The surface that the nanobody covered was a mostly helical face of a DUF5678 domain-containing protein from the TACK group of archaea. It combined an N-terminal helix, rich in aliphatic and aromatic side chains, with a second helical patch where hydrophobic residues lay beside basic ones. All structures and effects on binding described here came from computational prediction, and none from laboratory measurement.

Target sequence: MSEILVLFDEYDKNWSWFMEHYEELAERFDGEFVAIYQQRVVDHEKDIGSLMKRIRKKYPLGQVLVEFVSKEKLAFII

Starting nanobody: EVQLVESGGGLVQPGGSLRLSCAASGRTVSWRLSGWYRQAPGKGRELVAGIAKVDGSAGYADSVKGRFTISRDNAKNTLYLQMNSLRPEDTAVYYCAFFAVYDFGEYFFQFRYWGQGTLVTVSS

A model of the two together, with the target as the first chain:
């Protein structure tokens, strides 16, 4: 797989993992942003700025998926 | 906020050609990657081709190498997929994807935006 396609593939894997686990993440981290790297939650935080500062220091740019989770949004996930 | 609209799909005979377009509109953000996926009936969405904005380097799935060419017109903010030597196996809904990046020095986000899709049918 070319270097370009690997970037797409890693994002797709993280996104699929996130959607598959959304209910669990929303239960555990309601109202927070979660950071996902290699299909694992590696950090979470209510304040996106603080979270991104930590992520930028520890992980390769563009390889971490950061998403907001909420129990209220469970009704909108199909 | 970003909207992607694919066009150029249709019915074509095996061995034929089509050119897909994906026009992006809406809020201007930094783009890092853009590409084409496809989804055949009853199958998962698969990556077909991708292109990096910074240097125009491109990658292709093995199933389309030598037949498909991805390109991008940055002035028009439009992504293209030239599809030659089409086969029945290429029948799918084709989706474009753009990866937007916010980089404010201390902050980094990456968002993927999808188009609505355009149908390509290859049949005699």
């Amino acid at each position: 797989m070319s270097e370009i396609l690997v970037l797409f593939d890693e994002y797709d894997k993280n996104w699929s993992w996130f959607m598959e686990h959304y209910e669990e993440l929303a239960e555990r981290f309601d109202g927070e942003f979660v950071a996902i790297y290699q299909q694992r939650v590696v950090d979470h935080e209510k304040d996106i700025g603080s979270l991104m500062k930590r992520i930028r220091k520890k992980y390769p740019l563009g390889q971490v998926l950061v998403e907001f989770v909420s129990k209220e949004k469970l009704a909108f996930i199909i | 906020e970003v909207q992607l609209v694919e066009s150029g799909g249709g019915l074509v005979q095996p061995g034929g050609s089509l050119r897909l377009s994906c026009a992006a509109s809406g809020r201007t953000v930094s783009w890092r990657l853009s590409g084409w996926y496809r989804q055949a009936p009853g199958k998962g969405r698969e990556l077909v081709a991708g292109i990096a904005k910074v240097d125009g380097s491109a990658g292709y799935a093995d199933s389309v190498k030598g037949r498909f060419t991805i390109s991008r017109d940055n002035a028009k903010n439009t992504l293209y997929l030239q599809m030659n030597s089409l086969r029945p196996e290429d029948t799918a809904v084709y989706y474009c994807a753009f990866f937007a990046v916010y980089d404010f020095g201390e902050y980094f986000f990456q968002f993927r935006y999808w188009g609505q899709g355009t149908l390509v049918t290859v049949s005699s």

Residues are numbered sequentially along each chain, without an antibody numbering scheme. At the start, the binder's Leu33, Tyr37, Leu47 and Phe99 gathered around the target's Phe8, while CDR3 also reached the target's Tyr11, Asp12 and the helix running from Ile48 to Arg56. Each variant was made from the working design, the best so far, and compared with it.

In the Phe99→Ile variant, predicted recognition of the target was poorer. This CDR3 phenylalanine had rested against the target's Phe8 and Tyr11, and the variant could not be placed with confidence. A smaller, branched side chain probably made a poor substitute for a flat ring among aromatic neighbours.

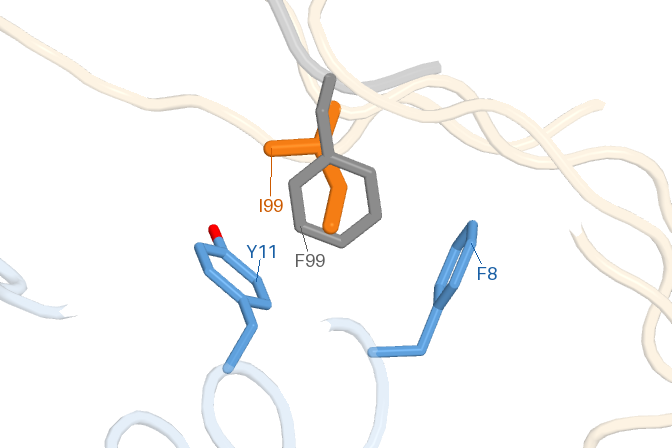
Phe99→Ile beside the target's Phe8 and Tyr11, with the old side chain in gray, the new one in orange and target residues in blue. Each close-up shows one of several predicted models, with close polar atoms joined by dashes; only those that persist from model to model count as bonds in the text.

With Arg112→Lys in place, predicted binding fell. The CDR3 arginine had lain against the target's Tyr11, made a backbone hydrogen bond with it and formed a salt bridge with Asp12. No reliable pose emerged for lysine. Since the charge was preserved, the broad, flat guanidinium group may have mattered in its own right.

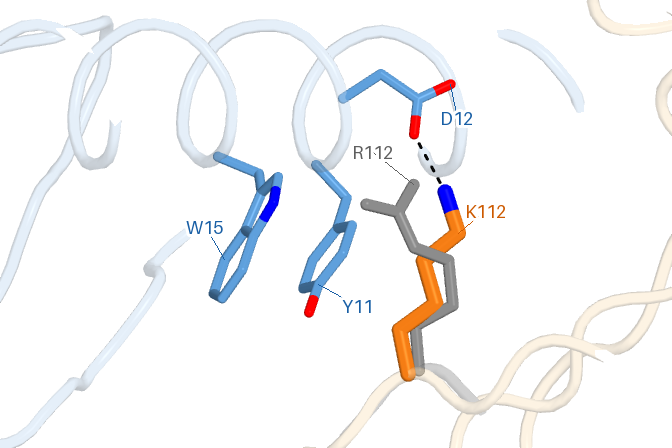
Arg112→Lys with the target's Tyr11, Asp12 and Trp15.

Ile51→Tyr was predicted to be detrimental to binding relative to the working design. This CDR2 isoleucine had only grazed the target's Ile4 and Phe8, and the variant's pose was uncertain. Such light contacts explained little, though the bulky ring may have disturbed the nanobody's own packing.

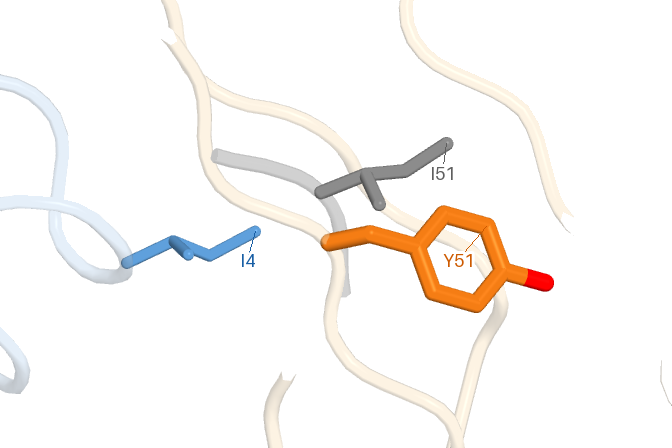
Ile51→Tyr near the target's Ile4.

The combination of Gly59→Leu, Gln110→Val and Arg112→Gln compared very unfavourably with the working design in the prediction. Gly59 in CDR2 had skimmed the target's Ser2, Ile4 and Leu5, while both CDR3 residues had leaned on Tyr11. Glutamine could not reproduce the salt bridge to the target's Asp12, but with three substitutions and no dependable pose, the loss could not be assigned to any one.

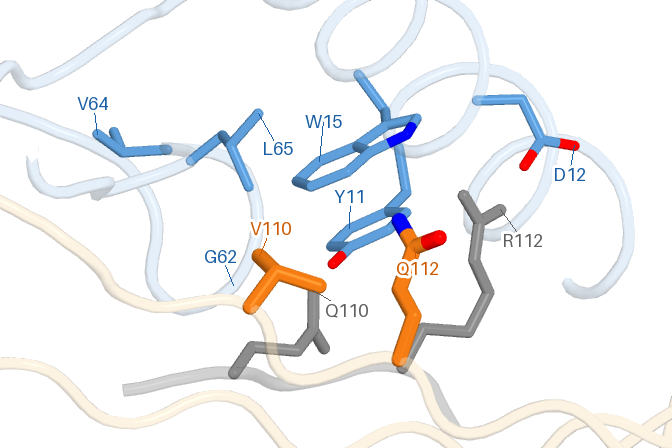
Arg112→Gln and Gln110→Val, laid onto the earlier design's pose, with target residues including Tyr11, Asp12 and Trp15.

Introducing Asp103→Glu into CDR3 decreased the computed affinity. The aspartate had formed a salt bridge with the target's Arg56, and the variant's placement was unresolved. Glutamate kept the charge, so its extra length may have suited the loop or the ion pair less well.

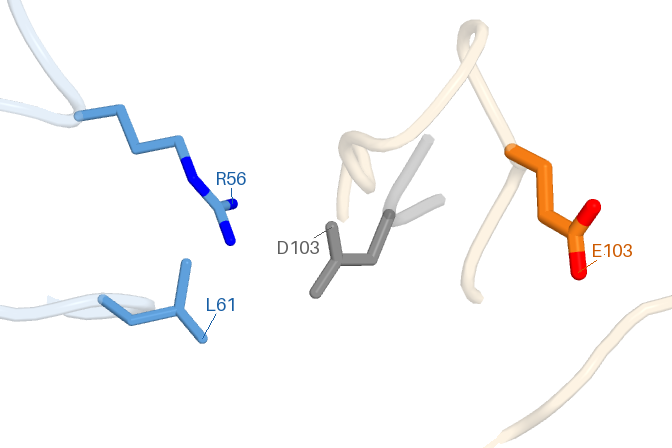
Asp103→Glu, laid onto the earlier design's pose, with the target's Arg56 and Leu61.

In the Phe111→Pro variant, the modelled association was weaker than in the working design. Phe111 had made only glancing contact with the target's Tyr11, and the variant yielded no trustworthy pose. Proline restricts the backbone and removes an amide hydrogen, so it may have distorted CDR3 right beside Arg112.

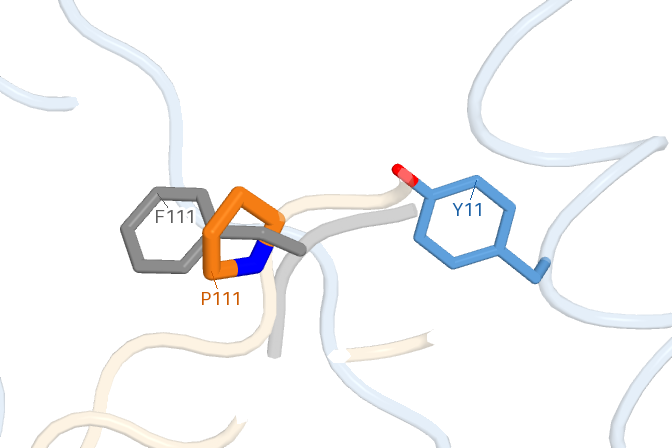
Phe111→Pro near the target's Tyr11.

In the Ala58→Leu variant, predicted recognition was far poorer. The CDR2 alanine had just brushed the target's Ile4, and the leucine variant did not settle convincingly on the target. There may have been too little room for a side chain of that size.

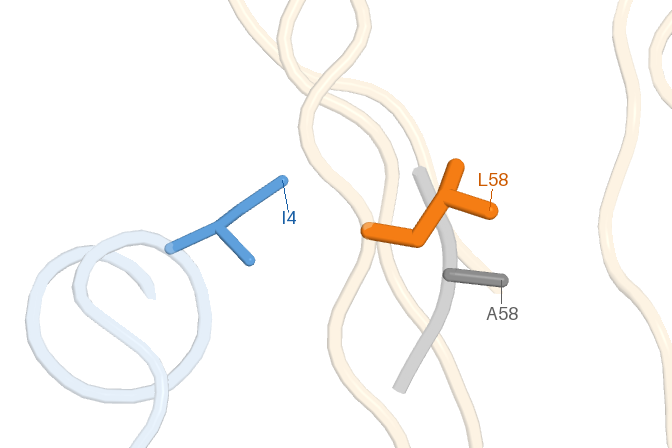
Ala58→Leu near the target's Ile4.

With Arg32→Tyr, Ala52→Arg and Ala58→Thr in place, predicted binding rose, and this variant became the working design. In CDR1, Arg32 had been at the fringe of the target's Leu7, Leu61 and Gly62, whereas tyrosine packed against Leu61. In CDR2, Arg52 turned a faint contact with the target's Ile4 into real packing, while Thr58 stayed as peripheral as alanine had been. Better coverage of exposed hydrophobic side chains was a plausible reason, although the three contributions could not be separated.

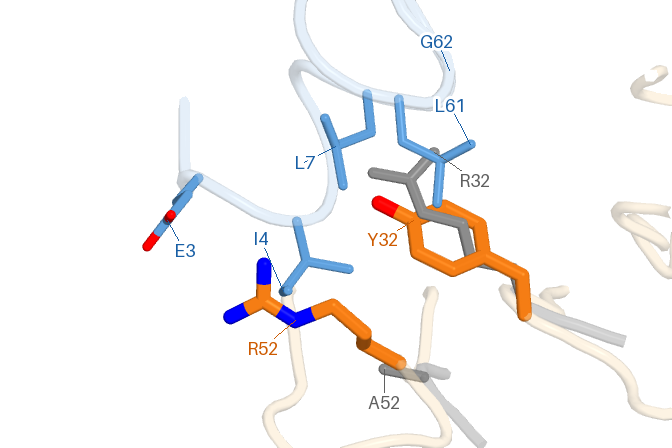
Arg32→Tyr and Ala52→Arg with the target's Glu3, Ile4, Leu7, Leu61 and Gly62.

Phe109→Arg was predicted to benefit binding and was carried forward. Like phenylalanine, the CDR3 arginine lay against the target's Ile48, but it also hydrogen-bonded to the backbone of Val66. The binder's Tyr107 gained contact with Ile48 too. In exchange, Asp103 and Gly105 lost their polar links to the target's Arg56, and Phe108 left the target's Met52. A long side chain with a polar tip apparently suited this junction of helix and strand well enough to offset those losses.

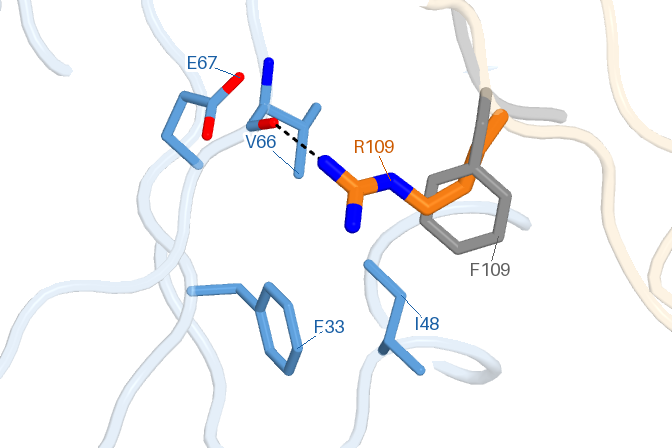
Phe109→Arg with the target's Phe33, Ile48, Val66 and Glu67.

Set against the new working design, Ser34→Asn was computed to bind far more weakly. Both serine and asparagine made only marginal contact with the target's Phe8, so the contacts did not explain the result. A larger polar group may have been hard to accommodate at this CDR1 position.

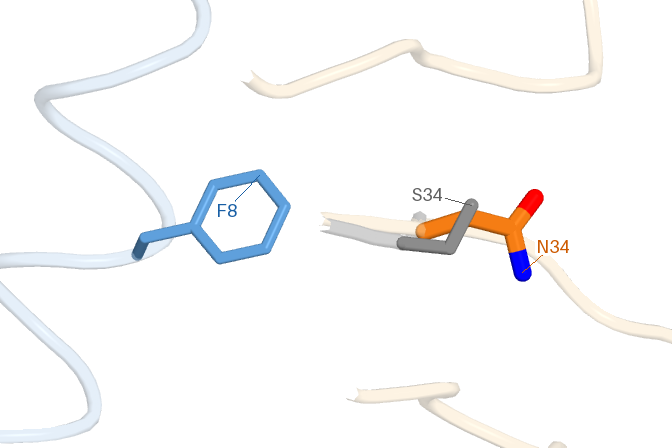
Ser34→Asn near the target's Phe8.

Introducing Leu33→Trp, Gly59→Asn and Phe99→Val sharply decreased the expected affinity. Leu33 had packed against the target's Leu7 and Phe8, Phe99 against Phe8 and Tyr11, and Gly59 had lain lightly over the start of the same helix. The variant had no reliable pose. Reshaping several neighbours of the target's Phe8 may have spoiled the fit, but no single substitution could be blamed.

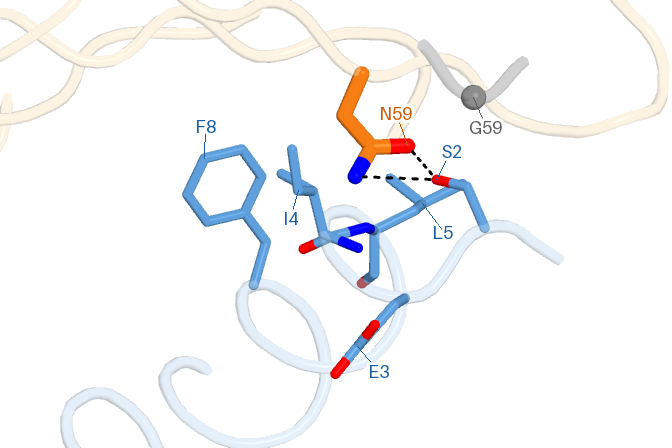
Gly59→Asn with the target's Ser2, Glu3, Ile4, Leu5 and Phe8.

In the variant with Arg52→Phe, Gly59→Ser and Tyr107→Phe, the modelled association was much weaker. In the working design, Arg52 by now formed a salt bridge with the target's Glu3 as well as covering Ile4, and Tyr107 lay across the target's Ile48, Gly49 and Met52. The substitutions removed that charge and the tyrosine hydroxyl, and added a side chain at position 59 close to the target's N-terminus. The pose was uncertain, and their separate effects remained unknown.

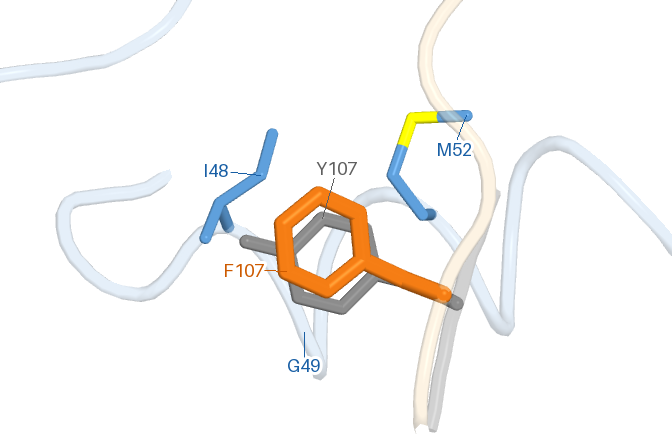
Tyr107→Phe, laid onto the earlier design's pose, with the target's Ile48, Gly49 and Met52.

In the Arg109→His variant, predicted recognition was poorer. Histidine gave up both the packing on the target's Ile48 and the hydrogen bond to Val66, and merely grazed Glu67. The binder's Gln110 also lost a hydrogen bond to the backbone of the target's Gly62. As with the original phenylalanine, a ring seemed unable to do both of arginine's jobs.

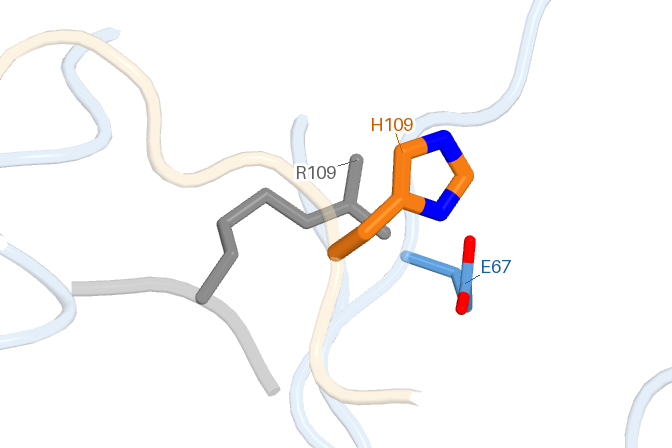
Arg109→His near the target's Glu67, with the old binder laid onto the new pose.

With Arg52→Ile in place, predicted binding fell steeply. Isoleucine still packed against the target's Ile4, but the salt bridge to Glu3 disappeared, as did the hydrogen bond from the binder's Gln110 to the target's Gly62. This suggested that hydrophobic contact alone was not enough at position 52, and that arginine's charged tip mattered.

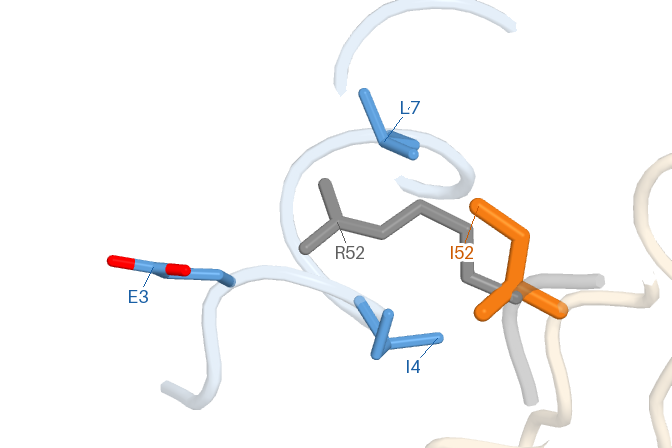
Arg52→Ile with the target's Glu3, Ile4 and Leu7.

Gln110→Ile was predicted to be beneficial relative to the working design, and it was kept. Glutamine, which had started out on the target's Tyr11, by this stage packed against Leu61 and bonded to the backbone of Gly62. Isoleucine only brushed those two residues, while the binder's Glu106 gained packing against the target's Lys53. The local contacts did not explain the gain, which may have come from a shift in CDR3. The Gly62 hydrogen bond appeared dispensable.

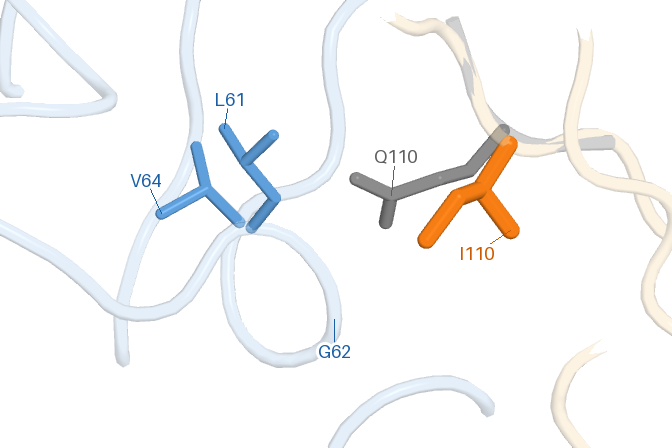
Gln110→Ile with the target's Leu61, Gly62 and Val64.

The combination of Leu33→Tyr, Ser57→Leu and Phe99→Leu fell far short of the working design in predicted binding. Tyr33 kept the contacts with the target's Leu7 and Phe8 and added Ile4, and Leu99 still met Phe8 and Tyr11. In CDR2, Ser57 had sat snugly against the target's Ile4, whereas leucine only skimmed it and Glu3. With so much contact retained, the size of the loss was unexplained, and no substitution could be singled out.

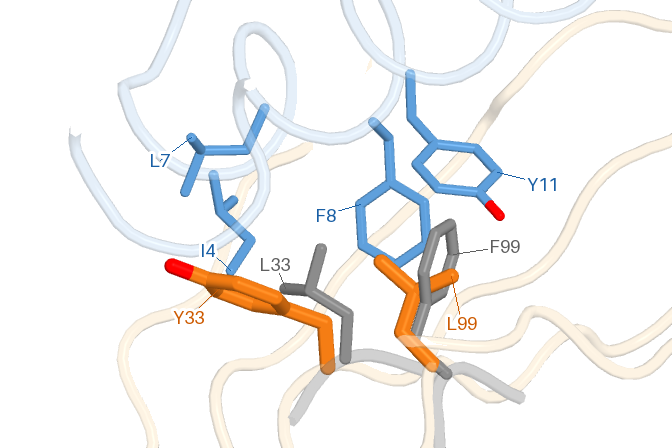
Leu33→Tyr and Phe99→Leu with the target's Ile4, Leu7, Phe8 and Tyr11.

The best design overall carried Arg32→Tyr, Ala52→Arg, Ala58→Thr, Phe109→Arg and Gln110→Ile. It was predicted to bind far better than the starting nanobody, with moderate confidence in the modelled interface.

Final nanobody: EVQLVESGGGLVQPGGSLRLSCAASGRTVSWYLSGWYRQAPGKGRELVAGIRKVDGSTGYADSVKGRFTISRDNAKNTLYLQMNSLRPEDTAVYYCAFFAVYDFGEYFRIFRYWGQGTLVTVSS

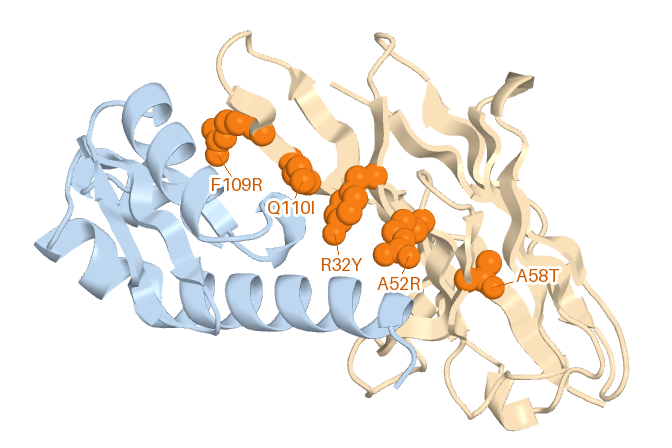
The final complex, with the target in pale blue, the binder in pale orange and side chains that differ from the start as orange spheres.

The predictions favoured a close hydrophobic fit around the target's Leu5, Leu7, Phe8 and Tyr11, supplied by the binder's Leu33, Tyr37, Leu47 and an aromatic Phe99. At either end of that patch they favoured arginines that both packed and paired with an acid: Arg52 on the target's Ile4 and Glu3, and Arg112 on Tyr11 and Asp12. On the other side of the site, Arg109 linked the target's Ile48 to the backbone of Val66, and Ile110 was preferred to glutamine. The binder's Tyr107 covered the target's Ile48, Gly49 and Met52, Glu106 paired with Lys53, and Tyr32 rested on Gly62, though none of these three was tested alone.

The predictions disfavoured replacing any of those arginines, even Arg112 with lysine, as well as lengthening Asp103 or placing proline at 111. They also argued against treating light contact as spare room, since Asn34, Tyr51 and Leu58 each weakened modelled binding, although the smaller Thr58 was accommodated. Every variant that altered Leu33 or Gly59 fared much worse, but always alongside other substitutions, so the case for keeping those two was less certain.